Reshaping a minibinder for an adenosylcobalamin biosynthesis protein

The target is the bifunctional adenosylcobalamin biosynthesis protein from Pseudomonadota: MKELILGGARSGKSAHAQRRAAASGLPVTVIVTGTAGDAEMAERIAHHRAARPVHWRVVEAPLELAAALRAHAAPGRCLIVDCLTLWLMNVIDGDFEAERRALLEALPGLPGEVLFVANEIGLGIVPLGAETRRFRDEAGRLNQDLAAACERVTFVAAGLPLVLKG

The starting binder has 66 residues: HPLTEDEWYEEYQREKRRRIEIAQGFLFRRKGRRIRASDLSDEEKAERKRNAAALVEYLLDQIYND

Here is the predicted structure of the unmutated complex.
Amino acid sequence: MKELILGGARSGKSAHAQRRAAASGLPVTVIVTGTAGDAEMAERIAHHRAARPVHWRVVEAPLELAAALRAHAAPGRCLIVDCLTLWLMNVIDGDFEAERRALLEALPGLPGEVLFVANEIGLGIVPLGAETRRFRDEAGRLNQDLAAACERVTFVAAGLPLVLKG
Amino acid sequence: HPLTEDEWYEEYQREKRRRIEIAQGFLFRRKGRRIRASDLSDEEKAERKRNAAALVEYLLDQIYND
Repeated sequence: MKELILGGARSGKSAHAQRRAAASGLPVTVIVTGTAGDAEMAERIAHHRAARPVHWRVVEAPLELAAALRAHAAPGRCLIVDCLTLWLMNVIDGDFEAERRALLEALPGLPGEVLFVANEIGLGIVPLGAETRRFRDEAGRLNQDLAAACERVTFVAAGLPLVLKG
Repeated sequence: HPLTEDEWYEEYQREKRRRIEIAQGFLFRRKGRRIRASDLSDEEKAERKRNAAALVEYLLDQIYND
């Protein structure tokens, strides 16, 4: 089952994703989309920022997210992708259309539980400029595509989940 | 091995600076870019660089301060 978890800044969306993964009772792997120069530092940053259980596996996939999902998704396992918005930052000026297409094509076949964390930036105050508007628009479009492909969509605001789909 | 607060701050600033440099490097590429550098004044170029940096700072704050 695939779930998209959306929220704004300081919404509690990552904490909600962690609670959902822990409640599954399954082994958890976190796919982090940040780039830290090496895997050890990426893991340390991810654990500090999210306060995740230290026994959860962490895998770095800043660019080829679809490939990482195919490699790590399995029956009886839970994946958290943290996060789609940072991934978009990584790819928007590069192979974005190819990676977006690969991601969307991979979703129907993924086994196990998969949770996607993404920022809802369209309701927020954003900096000026054409690049900002492009990012806002592409992030909104990506979130719509993920919402269509996921069986469940949850919006987190003020630490409270609201199920939008599923 | 968890990061100390000082180590986290240093890594966060390092990542921010790196991402700003990358984003600014894409602003005026000839192919695959919407706007050509030859069509912009020095002030317009500086403004776009500032806006790109502001976007990176905004997004990293949104992502890492959940």

The binder's two helices cover a largely nonpolar target surface around Leu86, Met89 and Phe135, bordered by Asp93 and Glu131. Its N-terminal end meets target Arg44, Ile45 and His48, and its C-terminal end reaches the target loop leading into Lys13. All effects described here are computed from predicted structures of the interface, not measured. Each round alters the parent sequence, meaning the best design so far, and residues belong to the binder unless labelled as target.

What does Glu11Phe + Glu15Arg + Asp66Asn do? Glu11 rests on target Met41 and Ile45, Glu15 grazes target Thr35, and Asp66 pairs with target Lys13 while hydrogen bonding to nearby backbone. The result is a large predicted loss. No reliable pose emerges, so the cause is uncertain, although removing the charge that faces target Lys13 is a candidate.

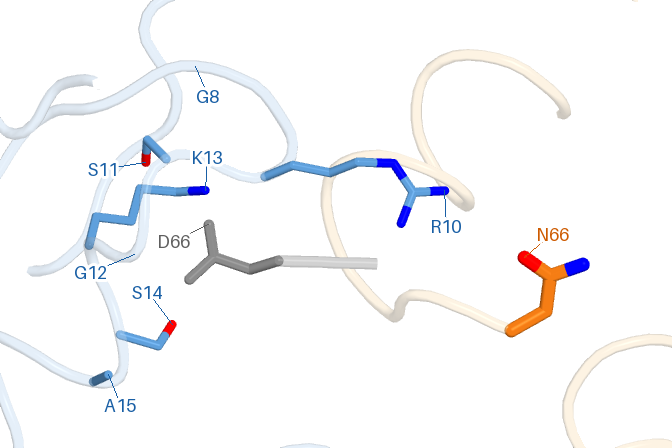
Asp66Asn, overlaid on the earlier pose near target Ser11, Lys13 and Ser14, with the old side chain gray, the new orange and target residues blue. Each close-up shows one of several predicted models, with close polar atoms joined by dashes; the text goes by what most predictions agree on, which may be fewer bonds.

How does His1Glu + Glu5Asn fare? The His1 backbone hydrogen bonds to target Arg44, and Glu5 to target His48. Predicted binding is reduced. Both new residues only brush those partners, suggesting that the lost bonds are useful.

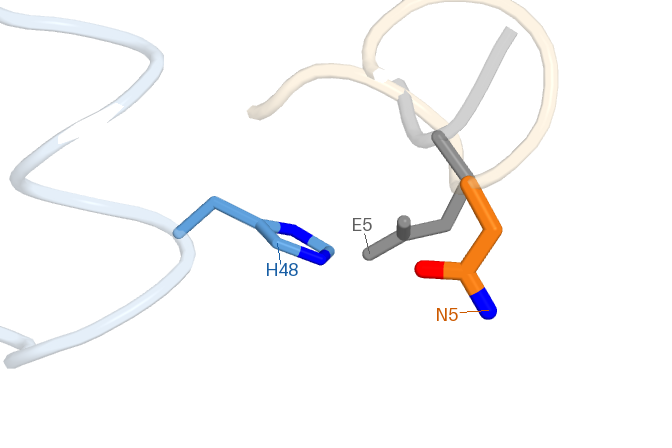
Glu5Asn beside target His48.

What follows from Glu11Phe + Ala23Met + Leu27Phe? Glu11 lies against target Met41 and Ile45, Ala23 has no consistent partner, and Leu27 touches target Glu131. The predicted gain is large, and this becomes the parent sequence. Phe11 sits on target Ile45, Met23 reaches target Met89, Ile92 and Phe135, and Phe27 covers target Glu131 and Thr132. Burying more nonpolar surface probably helps, though no single replacement can take the credit.

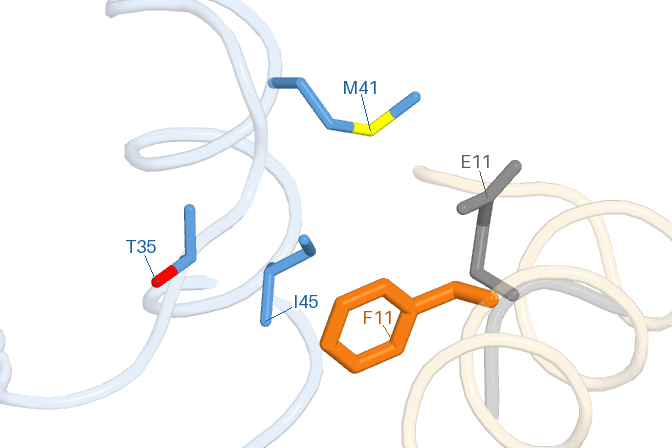
Glu11Phe with target Thr35, Met41 and Ile45.

What about Glu7Asp + Phe27Trp? Glu7 forms a salt bridge with target Arg44, while Phe27 lies on target Glu131 and Thr132. The pair is predicted to be damaging. Both positions keep their partners, and although Ile63 leaves target Thr85, the contacts offer no clear explanation.

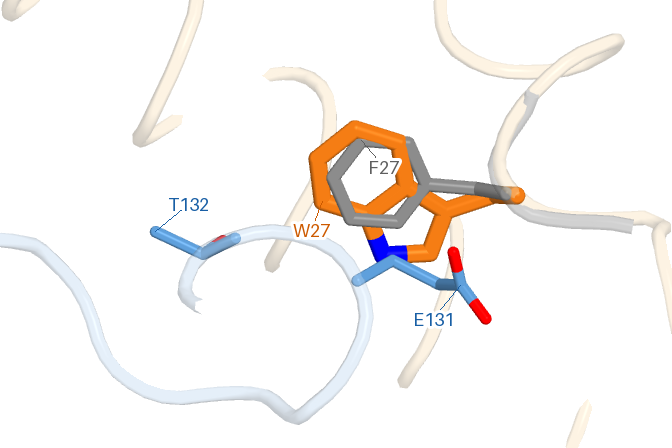
Phe27Trp with target Glu131 and Thr132.

Where does Arg18His + Tyr58His lead? Arg18 now only skims target Thr35, while Tyr58 lies along target Ile125 to Pro127 and hydrogen bonds to the target Ile125 backbone. Predicted binding is improved, and both replacements are kept. His58 preserves that bond and the contact with target Pro127, His18 stays peripheral, and Glu15 gains a bond to the target Thr35 backbone. The smaller side chains may let the first helix settle more closely.

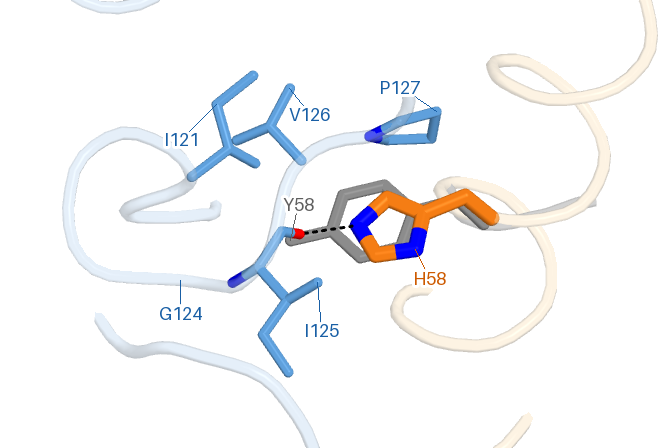
Tyr58His beside target Ile125, Val126 and Pro127.

What happens with Arg19Tyr + Arg29Gln + His58Gln? Arg19 touches target Leu86 and Met89 and hydrogen bonds to target Thr33 and Asn90, Arg29 pairs with target Asp93, and His58 bonds to target Ile125. The set is predicted to be neutral, so the parent sequence stays. Tyr19 keeps the old partners except target Thr33, Gln29 trades the salt bridge for hydrogen bonds, and Gln58 touches target Ile125 without bonding. Gains and losses may cancel.

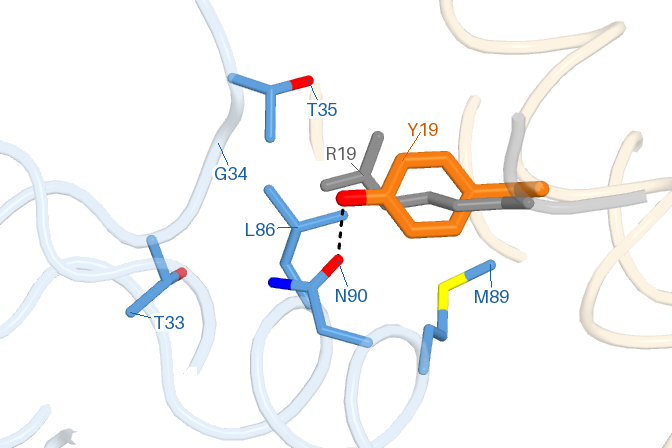
Arg19Tyr with target Thr33, Leu86, Met89 and Asn90.

How does the interface respond to Phe27His + Asp66Trp? Phe27 covers target Glu131 and Thr132, and Asp66 engages target Lys13 and the backbone of target Arg10 and Ser11. Predicted binding is sharply reduced. His27 hydrogen bonds to target Thr132, while Trp66 moves to target Ser14, Arg49 and Ala50. Backbone amides beside a lysine make a natural site for a negative charge, which tryptophan presumably leaves unsatisfied.

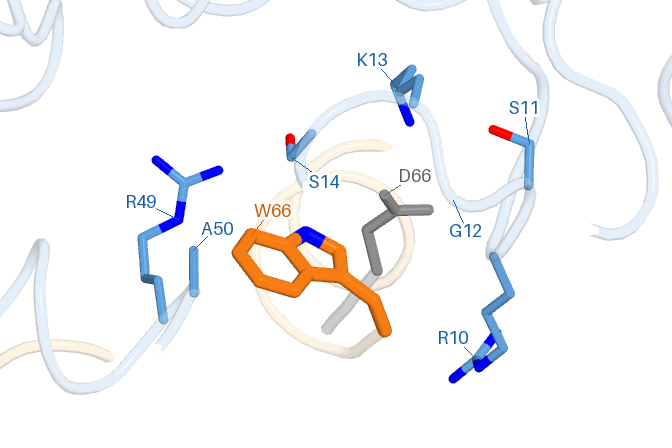
Asp66Trp among target Arg10 to Ser14, Arg49 and Ala50.

What comes of Glu7Asp + Glu15Arg? Glu7 pairs with target Arg44, and Glu15 touches target Gly34 and hydrogen bonds to target Thr35. This is a predicted loss. Asp7 has no lasting contact, Arg15 shifts to target Asp38, and the first three binder residues let go of target Arg44. The N-terminal end appears to loosen, despite a new salt bridge from Arg19 to target Asp38.

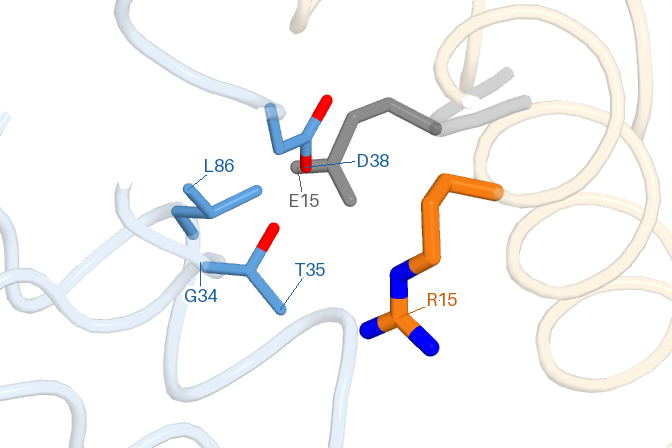
Glu15Arg with target Gly34, Thr35 and Asp38.

What is the effect of Leu3Asp + Leu59Trp? Leu3 nestles against target Arg44, Ile45 and His48, and Leu59 against target Met89, Ile121 and Phe135. The combination is predicted to be strongly deleterious. Asp3 disengages, and Trp59 leaves target Met89 while reaching target Pro127, Thr132 and their neighbours. That wider reach apparently cannot repay the packing the leucines provide.

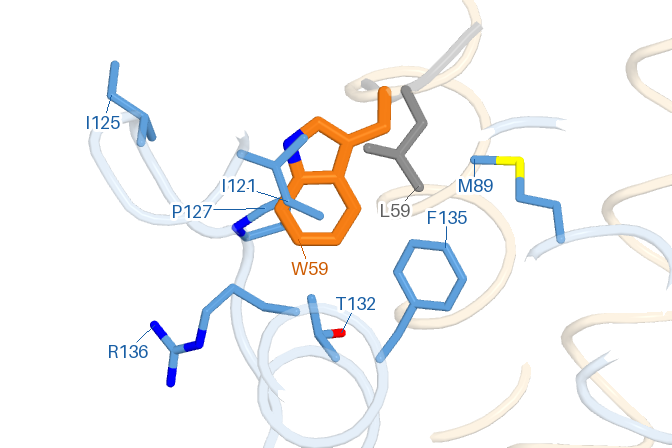
Leu59Trp among target Met89, Ile121, Pro127 and Phe135.

How does Leu55Met + Leu60Arg compare? Leu55 contacts target Thr132 and Phe135, and Leu60 leans on target Met89. Predicted binding is greatly reduced, and the binder cannot be placed with confidence. A charge beside nonpolar target Met89 is a plausible cause, but there are no contacts to confirm it.

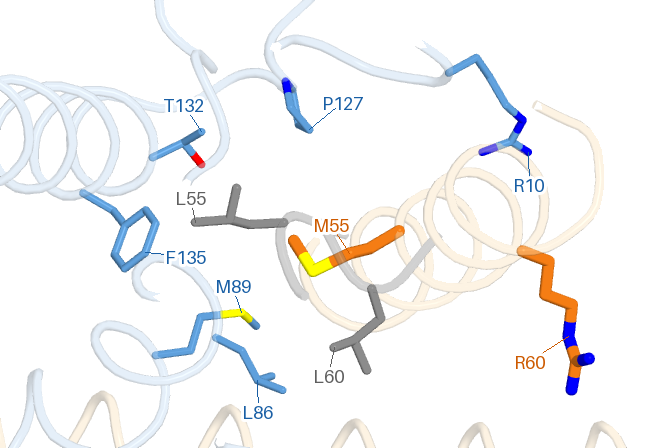
Leu55Met + Leu60Arg, overlaid on the earlier pose near target Met89, Thr132 and Phe135.

What does Phe26Asn + Arg29Leu + Asp61Thr bring? Phe26 spans target Ile92, Asp93, Arg134 and Phe135, while Arg29 and Asp61 form salt bridges with target Asp93 and Arg10, respectively. A large predicted loss follows. Asn26 retains only target Asp93 and both bridges vanish, so lost packing and lost charge pairing may each contribute.

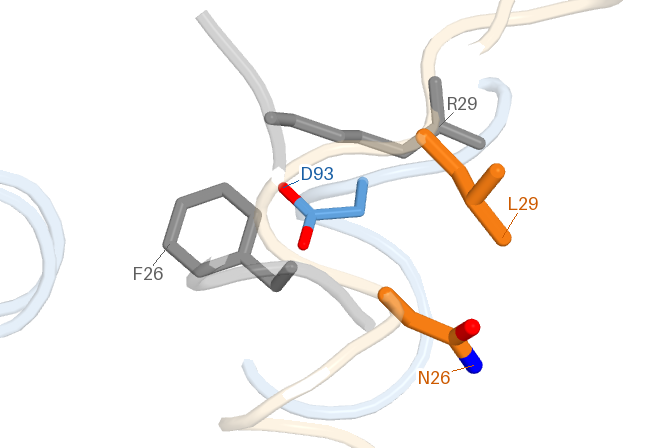
Phe26Asn + Arg29Leu near target Asp93, with the old binder overlaid on the new pose.

Does Val56Thr + Leu59Met change anything? Both old residues touch target Met89, and Leu59 also meets target Ile121 and Phe135. The round is predicted to be damaging. The new residues keep those partners, but Phe11 slips from target Ala36 and Glu15 packs less closely. This patch may be sensitive to shape and polarity, though the local contacts do not show why.

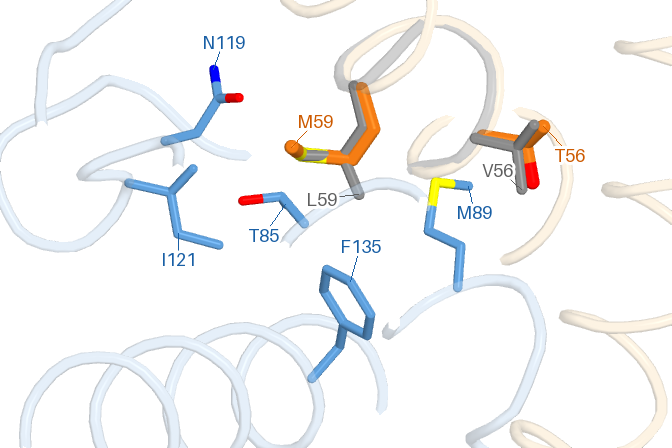
Val56Thr + Leu59Met with target Met89, Ile121 and Phe135.

What results from Phe11Glu + Leu55Phe? Phe11 touches target Ala36 and Ile45, and Leu55 touches target Thr132 and Phe135. The predicted loss is large. Glu11 lies on target Met41 and Ile45, Phe55 keeps the leucine's partners, and Glu15 loses its bond to the target Thr35 backbone. Either charge at position 11 or bulk at 55 could disturb the fit.

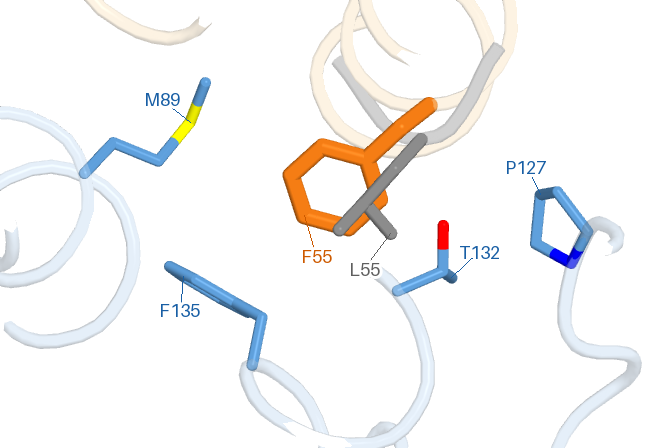
Leu55Phe near target Pro127, Thr132 and Phe135.

How does Gly25Asn + Tyr64Arg turn out? Gly25 is barely within reach of target Asp93, and Tyr64 rests on target Arg49 and Leu86. Predicted binding is reduced. Asn25 remains marginal, while Arg64 gives up the ring's packing and approaches target Arg10, where the like charges probably repel.

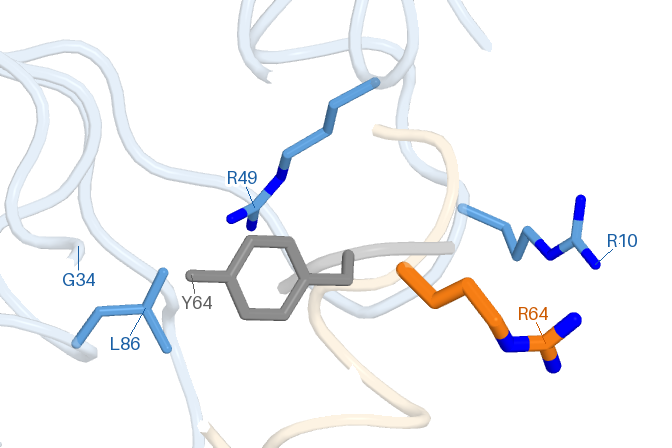
Tyr64Arg with target Arg10, Arg49 and Leu86.

What should we expect from Glu5Asp + Met23Arg? Glu5 grazes target His48, and Met23 sits on target Phe135. The pair is predicted to be severely damaging. Asp5 has no regular partner, and Arg23 forms salt bridges with target Asp93 and Glu131. Such bridges cost energy as the charges shed water, and they seem a poor exchange for nonpolar contact here.

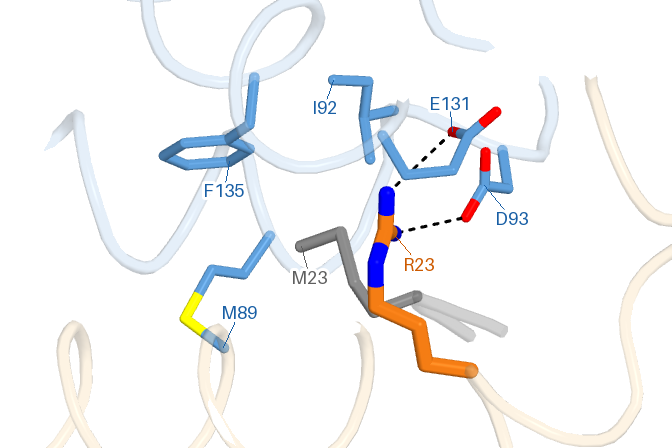
Met23Arg among target Asp93, Glu131 and Phe135.

What happens with Phe27Tyr + Asp61Ser? Phe27 lies over target Glu131 and Thr132, and Asp61 pairs with target Arg10. Predicted binding is much reduced. Tyr27 keeps the packing and adds hydrogen bonds to target Thr132, but Ser61 loses contact. The missing salt bridge may outweigh the new bonds.

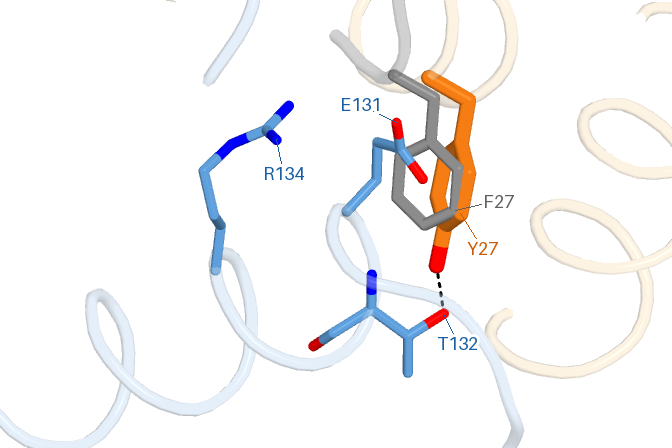
Phe27Tyr beside target Glu131, Thr132 and Arg134.

How does Phe11Met + Asp61Met fare? Phe11 meets target Ala36 and Ile45, and Asp61 bridges to target Arg10. This gives a large predicted loss. Met11 holds only target Ile45, and Met61 finds no stable partner. Every round removing Asp61 fares badly, which implicates its charge, although none changes it alone.

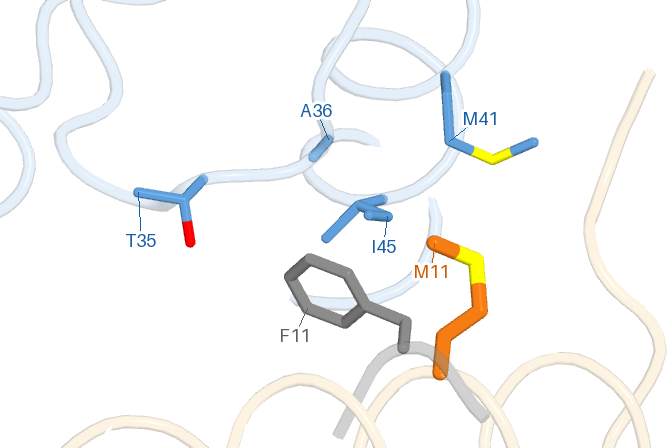
Phe11Met with target Ala36, Met41 and Ile45.

What about Phe11Tyr + Leu55Gln? Phe11 contacts target Ala36 and Ile45, while Leu55 contacts target Thr132 and Phe135. These replacements are predicted to be highly deleterious. Tyr11 loses target Ala36 and Gln55 loses target Phe135, suggesting that added polar groups suit one or both spots poorly.

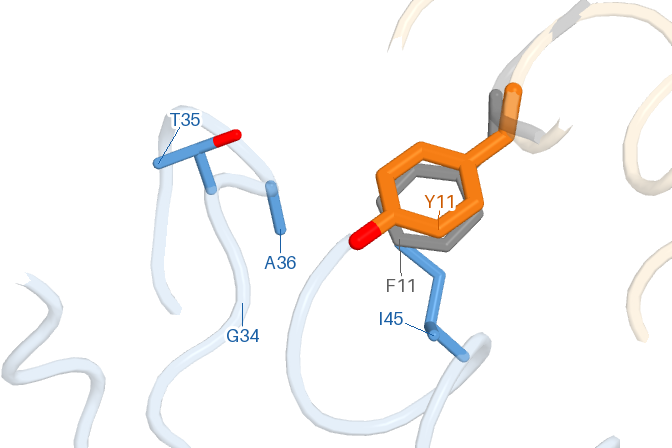
Phe11Tyr near target Thr35, Ala36 and Ile45.

Where does Arg19Phe + Arg33Lys lead? Arg19 lies on target Leu86 and Met89 and hydrogen bonds to target Thr33 and Asn90, whereas Arg33 has no persistent contact. The pair is predicted to be beneficial and is kept. Phe19 covers target Leu86, Met89 and Asn90, Lys33 stays free, and His18 now bonds to target Asn90. A ring probably suits this mostly nonpolar patch, and any similar benefit from tyrosine earlier may have been masked by its accompanying replacements.

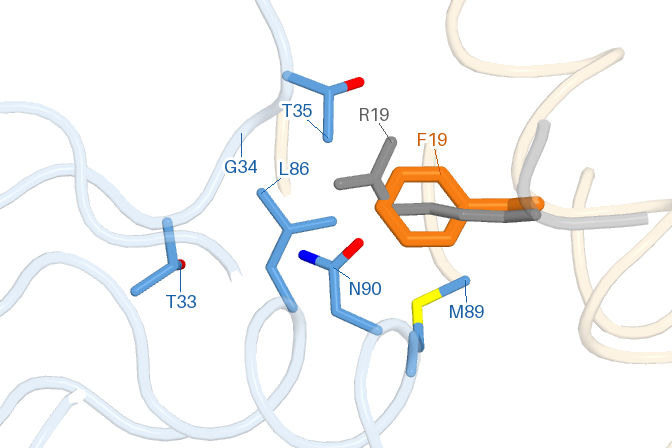
Arg19Phe with target Leu86, Met89 and Asn90.

The best design, a large predicted gain over the start, carries Glu11Phe + Arg18His + Arg19Phe + Ala23Met + Leu27Phe + Arg33Lys + Tyr58His: HPLTEDEWYEFYQREKRHFIEIMQGFFFRRKGKRIRASDLSDEEKAERKRNAAALVEHLLDQIYND

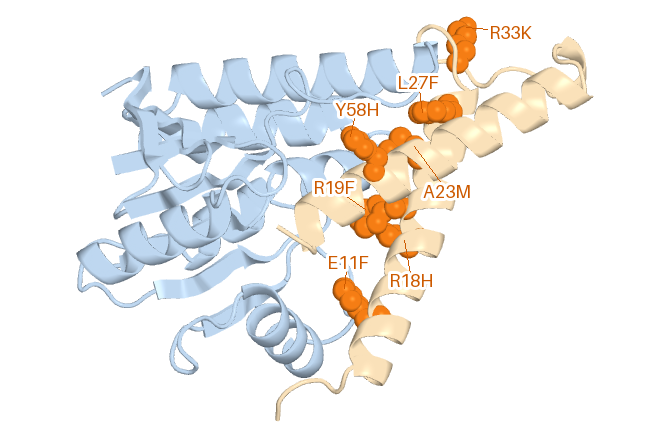
The whole final complex, with the target pale blue, the binder pale orange and side chains differing from the start as orange spheres.

The predictions favor a nonpolar face on the first helix: Phe11 on target Ala36 and Ile45, Phe19 on target Leu86 and Met89, Met23 and Phe26 on target Phe135, and Phe27 on target Glu131 and Thr132. On the second helix they favor branched aliphatic residues at 55, 56, 59 and 60 around target Met89 and Phe135, a compact hydrogen bonding ring at 58 and an aromatic at 64. Around this core, they prefer to keep Leu3, along with acids at 7, 15, 61 and 66 facing target Arg44, Thr35, Arg10 and Lys13, respectively.

Because replacements come in groups, each preference is an inference. Taken together, the predictions argue against putting charge or polarity into the nonpolar face, enlarging its leucines into aromatics, placing a positive residue near target Arg10, and removing the C-terminal acids.